# Fitting a nanobody to an Empedobacter protein

How does a binder grip a surface where charged side chains lie among aromatic and aliphatic ones? Covering the greasy groups is favorable, but stripping water from the charges carries a cost. That is the problem here, on a cytoplasmic protein from Empedobacter, possibly just one domain of it.

Target: MKYTIDFLKQAHRESIFNKSKILNTNGCACFCCEEIFSTAEIKEYFEEIEGKDETAVCPKCGIDSIIDDSFPINDPIFLTEMSKYWFE

Starting nanobody: QVQLVESGGGLVQPGGSLRLSCAASGFTFSKNVMSWVRQAPGEGFEWVSSIFKHGDVFDGDSAKGRFTTSRDDAKNTLYLQMSNLQPEDTGVYYCATSKSWHPTLGGASWGQGTQVTVSS

Predicted complex (target, then binder):
């Protein structure tokens, strides 16, 4: 594996309560379906807990597994390792 | 086919405890995210907790400090240990398997639920 398990866990923790971060970035990716897209394509945010930031929902697969471009989303190895570790 | 069967619900007094179980079959239990979701009478669904295949537990606000989610991969069983139960915890508790934190967003398989009633 190119990325450590701790890094994959860090990235995963950033996929909840992330609306403010997503809105302040230009790119994001879904680590469930491994698609990369503009943050402008996010159409739905879910309010899990009243008073906390909302969570972005993938417009392609409907899974709340969106991370922003402060992570290496343009490295296909990163998205593949995230997808395998969390969903395989 | 996926089957999820919840059990362990019942009537309990405020402050009491219950342990819910979910027996799973029809999929590779150890490779899936398991979640607890509840629905109070006349309300929408509320995410309670999720436990990932590596043992990471993520709790919703209703679970923090009072509920403990665990899994026994050898028995294909998901557990919810509830303590200090209050009338607000009354509802049907569902076991779900999905790829993500919020099985209510779709893509989830659900059990039929087990009733938890907290009243004096």
């Amino acid at each position: 594996m190119k990325y450590t398990i701790d890094f994959l866990k860090q990235a995963h923790r950033e996929s909840i309560f992330n609306k403010s971060k997503i809105l302040n970035t230009n790119g994001c990716a879904c680590f469930c379906c491994e698609e990369i897209f503009s943050t402008a394509e996010i159409k739905e945010y879910f309010e899990e807990i009243e008073g906390k930031d909302e969570t972005a929902v993938c417009p392609k697969c409907g899974i709340d597994s969106i991370i922003d471009d402060s992570f290496p989303i343009n490295d296909p190895i990163f998205l593949t390792e995230m997808s395998k570790y969390w969903f395989e | 086919q996926v089957q999820l069967v919840e059990s362990g619900g019942g009537l309990v007094q405020p402050g009491g405890s219950l342990r819910l179980s979910c027996a799973a079959s029809g999929f590779t239990f150890s490779k899936n995210v398991m979640s607890w979701v509840r629905q109070a009478p006349g309300e929408g669904f509320e995410w309670v907790s999720s436990i990932f295949k590596h043992g990471d537990v993520f709790d919703g606000d209703s679970a923090k400090g009072r509920f403990t989610t665990s899994r026994d991969d050898a028995k294909n069983t998901l557990y919810l240990q509830m303590s200090n139960l209050q009338p607000e915890d009354t509802g049907v508790y569902y076991c779900a398997t999905s790829k993500s934190w919020h099985p209510t967003l779709g893509g989830a398989s659900w059990g039929q639920g087990t009733q938890v009633t907290v009243s004096s």

All structures and outcomes here are computed, and none is measured in a laboratory. Numbering is sequential along each chain, with no antibody scheme. Substitutions are always in the binder, and each trial is compared with the running best, initially the starting nanobody.

## The CDR2 and CDR3 loops

Problem: What does D56S+G106N do, removing a CDR2 charge and replacing a CDR3 glycine?

Solution: Computed binding goes down. Asp56 originally rests against target Trp86, while Gly106 has no lasting partner. The variant cannot be placed reliably, and neither substitution can be singled out.

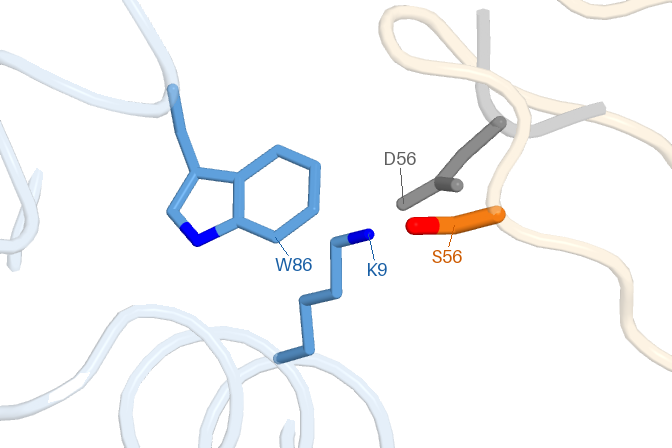
D56S near target Lys9 and Trp86, with the old side chain gray, the new orange and target residues blue. In every panel, a dashed line is a polar contact in that particular model; the description keeps to bonds found in a majority of the models.

Problem: How does L105E+G106H, in CDR3, fare?

Solution: Predicted affinity holds about level. Both positions go from no stable contact to grazing the target, Glu105 at Phe46 and His106 at Gly62. Binder Lys99 also meets target Ile63, and binder Ser100 hydrogen-bonds to target Asp64's backbone, without evident benefit.

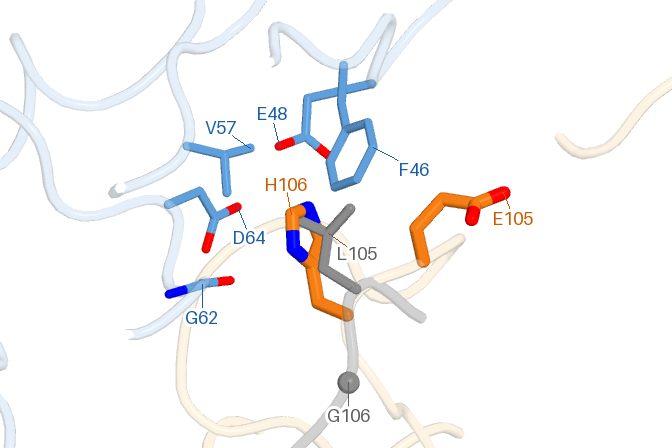
L105E+G106H near target Phe46, Gly62 and Asp64.

## The target's C-terminal end

Problem: What happens when K53P stiffens CDR2?

Solution: The variant is a poorer predicted binder, with an uncertain position on the target. Lys53 hydrogen-bonds to the backbone of target Glu88, and proline has no donor to offer.

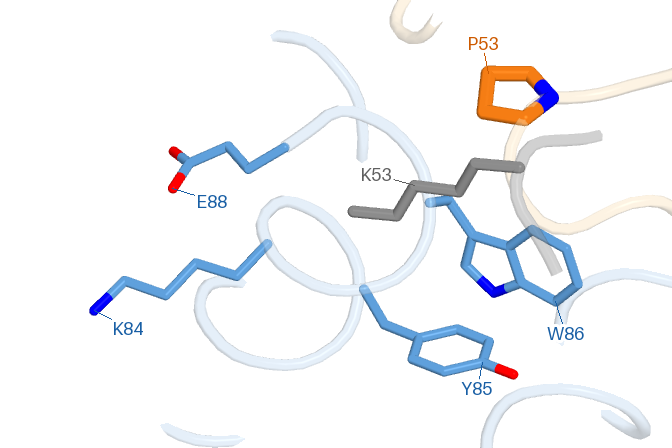
K53P beside target Trp86 and Glu88.

Problem: What about K53A+K99I, removing a lysine from each loop?

Solution: Predicted affinity falls, and no dependable arrangement emerges. Alanine cannot make Lys53's side-chain hydrogen bond, while Lys99 has no consistent contact to lose. Their effects remain entangled.

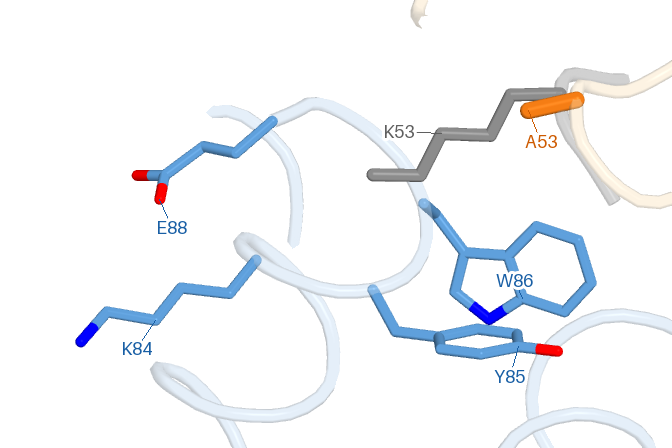
K53A, overlaid on the earlier pose, beside target Trp86 and Glu88.

Problem: How does K53R, which keeps the charge, compare?

Solution: Computed binding drops. Arginine could in principle replace lysine's bond to target Glu88, yet the complex is modelled without confidence. Positive charge alone seems insufficient.

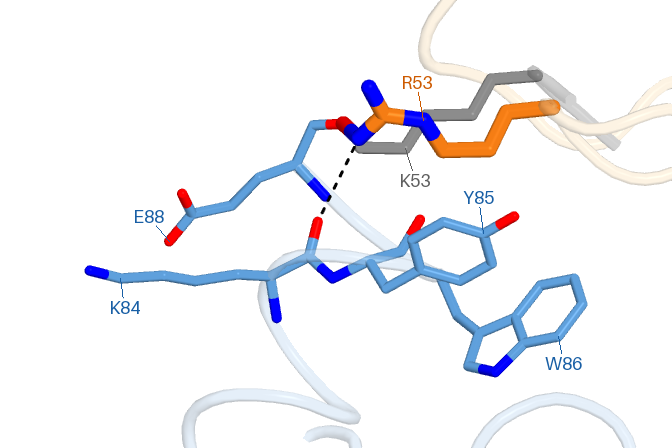
K53R near target Lys84, Trp86 and Glu88.

Problem: What comes of K53I+T104F, making both loops more hydrophobic?

Solution: Predicted affinity rises, and this becomes the running best. Ile53 trades the Glu88 hydrogen bond for contact with target Trp86. Phe104 lies against target Phe46, which threonine only brushed, and binder Trp101 gains a backbone hydrogen bond to target Asp64. Burying aromatic surface plausibly helps, though the pair shares the credit.

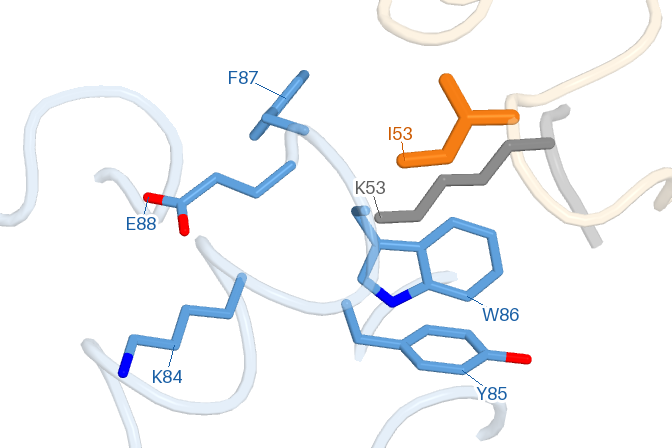
K53I beside target Trp86, Phe87 and Glu88.

## The acidic patch and the aromatic rim

Problem: What does L105R do by adding a positive charge to CDR3?

Solution: It gives a better predicted binder and is carried forward. In the running best, Leu105 contacts target Phe46, Val57 and Asp64. Arginine keeps Phe46 and Val57, forms a salt bridge with target Glu44 and hydrogen-bonds to target Gly62's backbone. A long stem with a charged tip appears to suit this mixed surface.

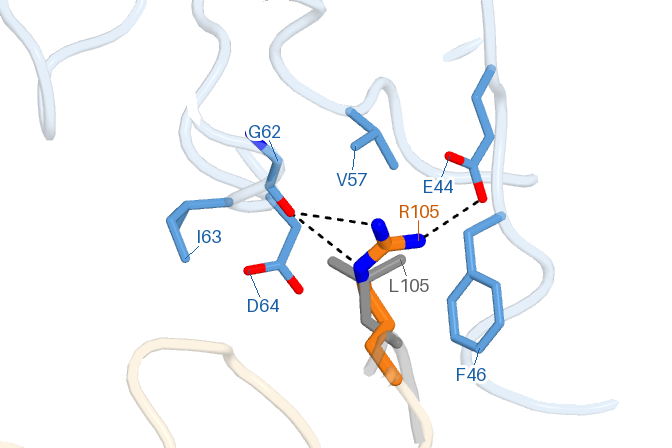
L105R among target Glu44, Phe46, Val57 and Gly62.

Problem: What follows when H54S shrinks a CDR2 side chain?

Solution: Computed binding goes down sharply, leaving no credible placement. His54 both leans on target Tyr85 and hydrogen-bonds to its backbone. Serine is probably too short to do both.

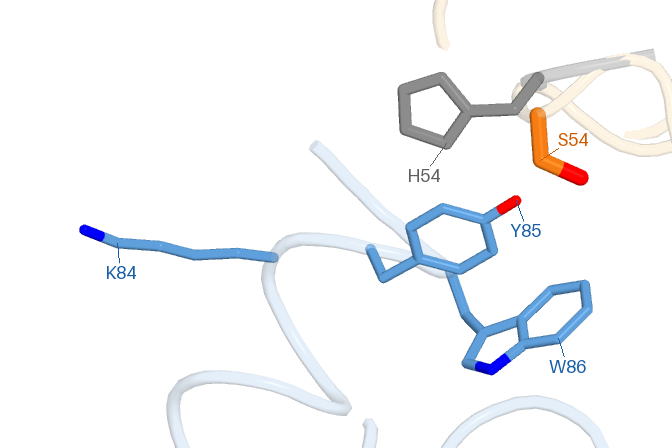
H54S, overlaid on the earlier pose, beside target Tyr85.

Problem: What about H102F, exchanging one ring for another in CDR3?

Solution: Predicted affinity rises greatly, making this the running best. His102 touches target Glu48 and Ile49 and hydrogen-bonds to Glu48. Phenylalanine gives up that bond but keeps both neighbors and reaches target Ile16 and Phe17, while binder Trp101 picks up target Arg13. Covering this hydrophobic cluster is likely worth more than the lost bond.

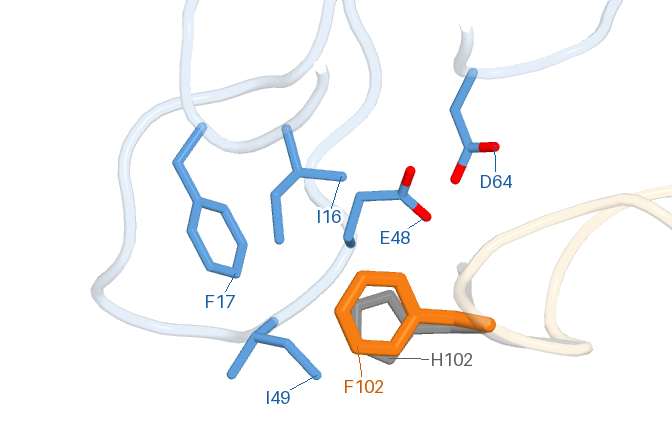
H102F among target Ile16, Phe17, Glu48 and Ile49.

Problem: How does the reversion I53K fare?

Solution: Computed binding declines. Ile53 covers target Trp86, Phe87 and Glu88. Lysine loses Phe87, though it hydrogen-bonds to the backbones of target Lys84 and Glu88, and binder Lys31 meets Glu88. In this background, nonpolar contact seems more valuable.

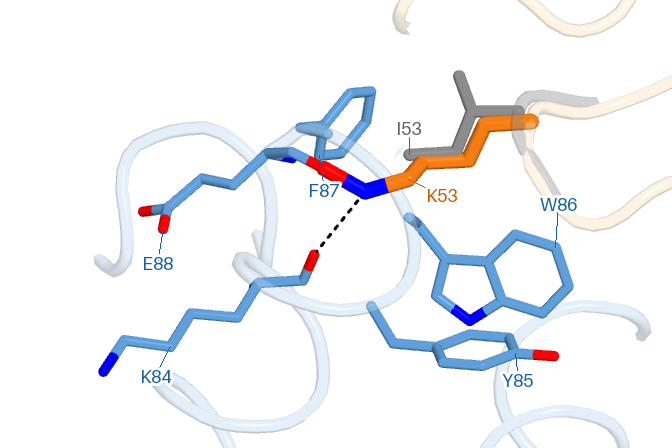
I53K near target Lys84, Trp86, Phe87 and Glu88.

## The N-terminal helix and neighboring loops

Problem: What does F52W+H54L+W101H do across both loops?

Solution: It is a much poorer predicted binder, and it sits differently. Position 52 leaves target His12 and Trp86 for Ile16. Position 54 abandons target Tyr85 for Lys9 and Arg13. His101 keeps target Ser15, Ile16 and Asp64 but lacks tryptophan's contacts with His12 and Arg13. New contacts form elsewhere, apparently without making up for the shift.

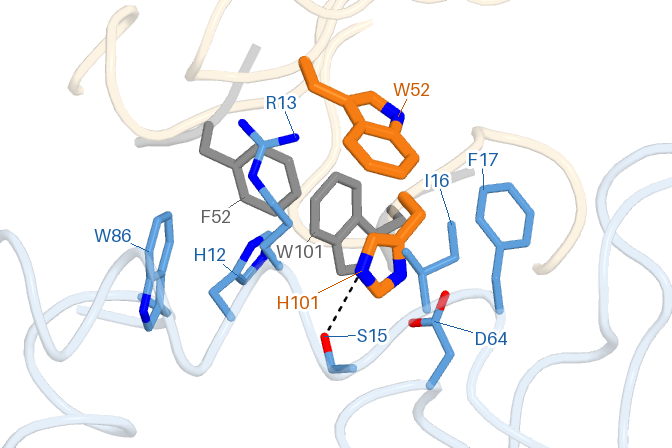
F52W and W101H near target His12, Ile16, Asp64 and Trp86.

Problem: What results from S100H+F102Y+F104A, all in CDR3?

Solution: Predicted affinity falls steeply, and the docking becomes unreliable. Ser100, which skims target Ile63 and Asp64, grows bulky. Phe102 acquires a hydroxyl beside the hydrophobic cluster, and position 104 loses the ring that meets target Phe46. Any of these could matter.

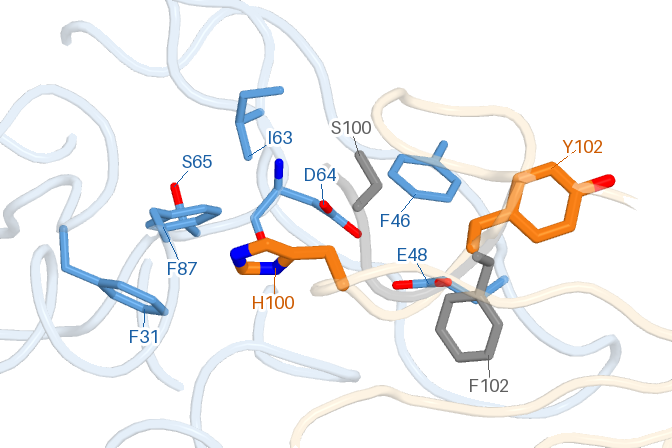
S100H and F102Y near target Phe46, Glu48, Ile63 and Asp64.

Problem: How does D56Y+F58Q+F102I, adding one aromatic ring and removing two, compare?

Solution: Computed binding plunges, with no trustworthy pose. Tyrosine cannot reproduce Asp56's salt bridge to target Lys9, Phe58's ring against target His12 is gone, and isoleucine may not span Phe102's site. The causes cannot be separated.

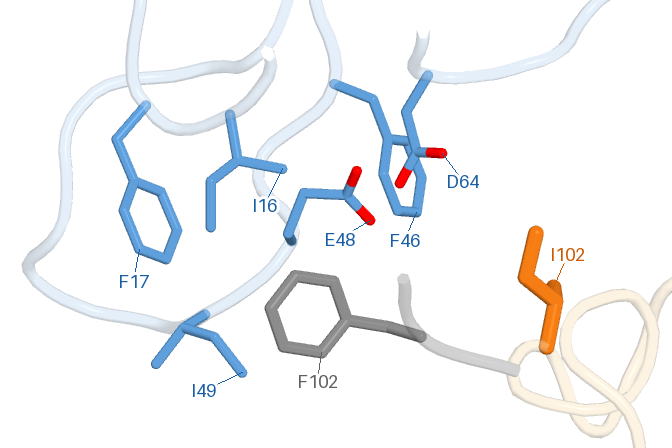
F102I, overlaid on the earlier pose, among target Ile16, Phe17 and Ile49.

Problem: What does the added hydroxyl of F104Y do?

Solution: Predicted affinity falls. Either ring meets target Phe46, but binder Trp101 loses its contact with target Arg13. The local contacts offer no clear explanation.

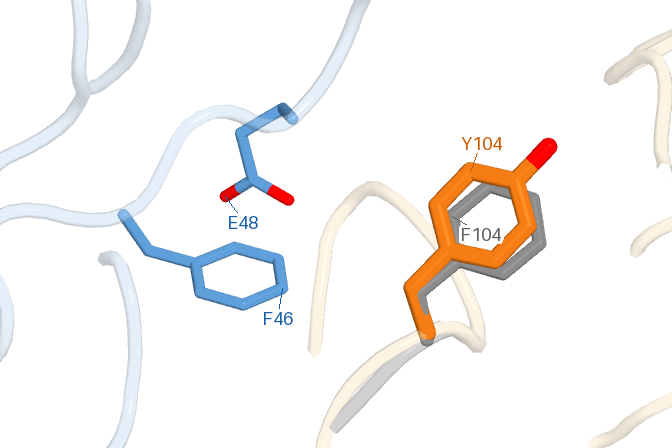
F104Y beside target Phe46 and Glu48.

Problem: What happens with I53K+S98G+W101T, which restores a lysine and trims CDR3?

Solution: Computed binding goes up, giving a new running best. Lys53 regains its bonds to the target Lys84 and Glu88 backbones, and position 98 still has no regular partner. Thr101 sheds tryptophan's contacts with target His12, Arg13 and Ser15, but keeps Ile16 and the backbone bond to Asp64.

Target Arg13 now engages binder Val57's backbone, Phe58 and Asp56, whose salt bridge moves over from target Lys9. Binder Arg105 loses target Glu44 and Val57. Since I53K alone lowers predicted affinity, the CDR3 pair probably contributes, perhaps by freeing room around Arg13.

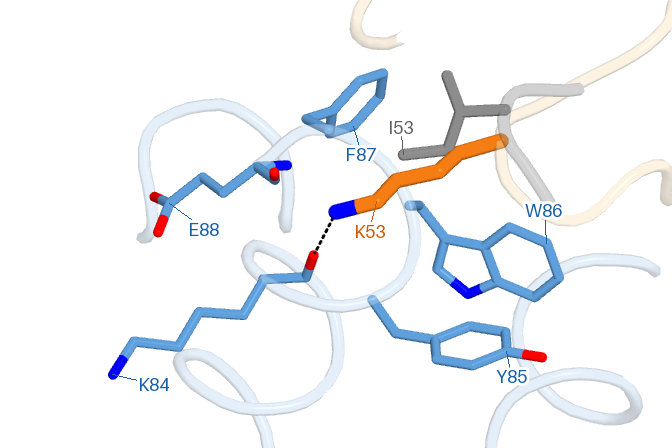
I53K beside target Lys84, Trp86 and Glu88.

## Around target Asp64 and His12

Problem: What is the effect of S100G, which removes a small side chain?

Solution: The result is a poorer predicted binder. Ser100 hydrogen-bonds to target Asp64's backbone, whereas glycine only skims Ile63 and Asp64. Binder Asp56 recovers its bridge to target Lys9, but the lost bond and a looser loop may outweigh that.

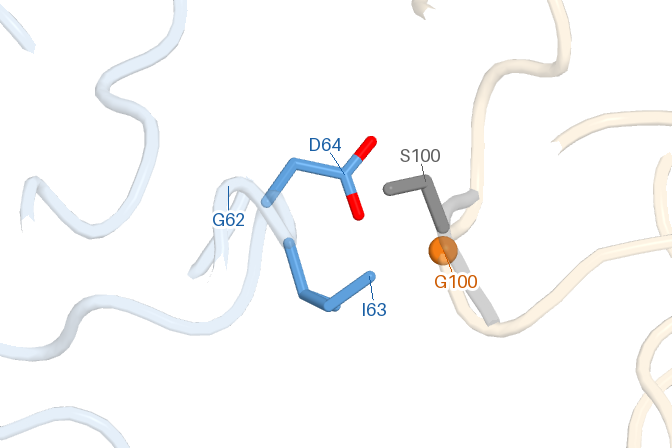
S100G near target Gly62, Ile63 and Asp64.

Problem: What does F52Y, adding a hydroxyl in CDR2, do?

Solution: Computed binding is essentially unchanged, so Phe52 stays. Both rings contact target His12, Trp86 and Phe87. Tyrosine adds a hydrogen bond to His12 while binder Lys53 loses its bond to target Lys84, possibly an even trade.

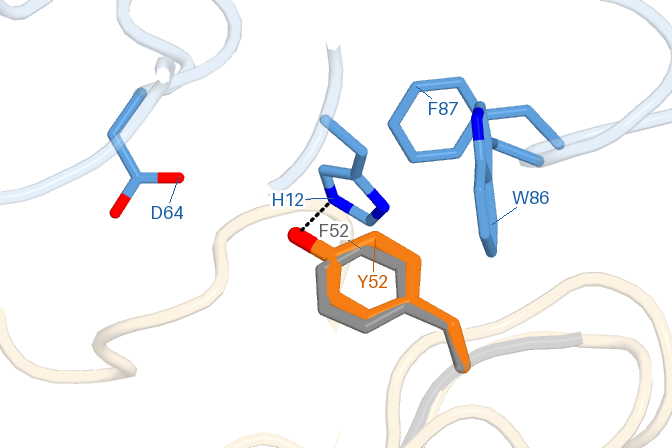
F52Y among target His12, Trp86 and Phe87.

Problem: How does K99L+T101Y+F104Y, in CDR3, fare?

Solution: Predicted affinity drops heavily, and the pose is left unresolved. Lys99 lies along target Ile63 and Phe87, Thr101 meets target Ile16 and Asp64, and Phe104 now only grazes target Glu48. F104Y is unfavorable alone in an earlier background, but its share here is unknown.

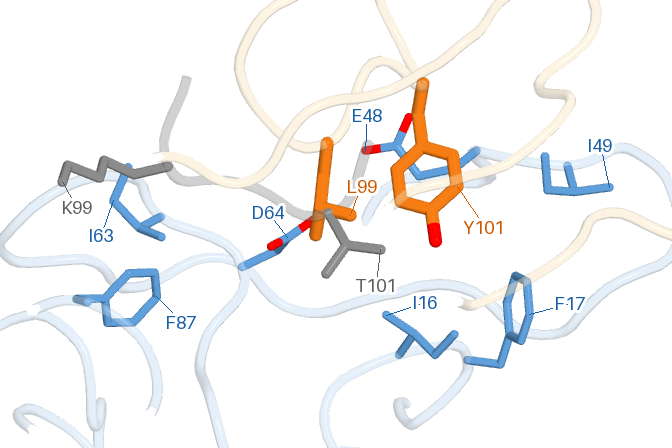
K99L and T101Y, overlaid on the earlier pose, near target Ile16, Ile63, Asp64 and Phe87.

Problem: What about S100L+F104V, placing two branched side chains in CDR3?

Solution: This is a far poorer predicted binder, with no convincing placement. Leucine lacks serine's hydroxyl and may crowd target Asp64. Phe104's contact with target Glu48 is slight, but valine's effect is not isolated.

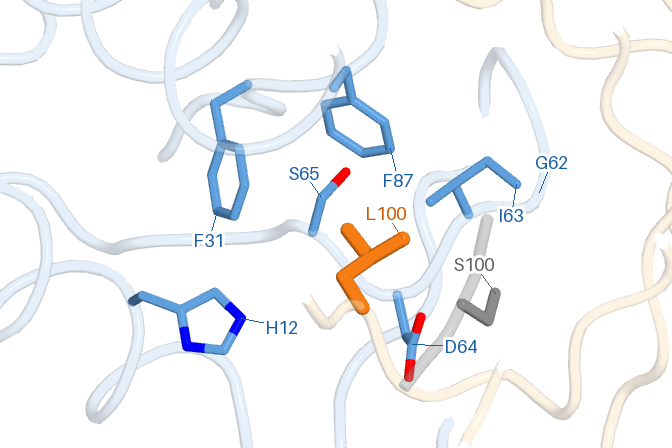
S100L near target Ile63, Asp64 and Phe87.

## What the target asks of a binder

The best design overall carries S98G+W101T+H102F+T104F+L105R. It is a far better predicted binder than the start, with a confidently modelled interface.

Final nanobody: QVQLVESGGGLVQPGGSLRLSCAASGFTFSKNVMSWVRQAPGEGFEWVSSIFKHGDVFDGDSAKGRFTTSRDDAKNTLYLQMSNLQPEDTGVYYCATGKSTFPFRGGASWGQGTQVTVSS

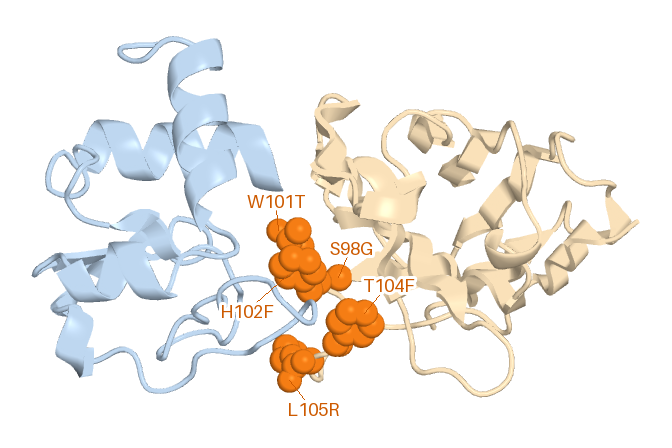
The final complex, with the target pale blue, the binder pale orange and side chains that differ from the start as orange spheres.

In CDR3, the predictions favor phenylalanine at 102, covering target Ile16, Phe17 and Ile49. They favor serine at 100 and accept threonine at 101, both hydrogen-bonded to target Asp64. Arginine suits 105, where it finally lies on target Phe46 and pairs with Glu48. Phenylalanine is preferred to tyrosine at 104.

In CDR2, they favor histidine at 54 against target Tyr85, and either phenylalanine or tyrosine at 52 among target His12, Trp86 and Phe87. Binder Asp56 and Phe58 engage target Arg13, though neither is tested alone. Position 53 depends on context: isoleucine beats lysine in one background, yet the best design has lysine.

The predictions argue against serine at 54, glycine at 100, and proline or arginine at 53. Bulk at 100 and replacing Phe102 also look risky, although that evidence comes only from combined substitutions.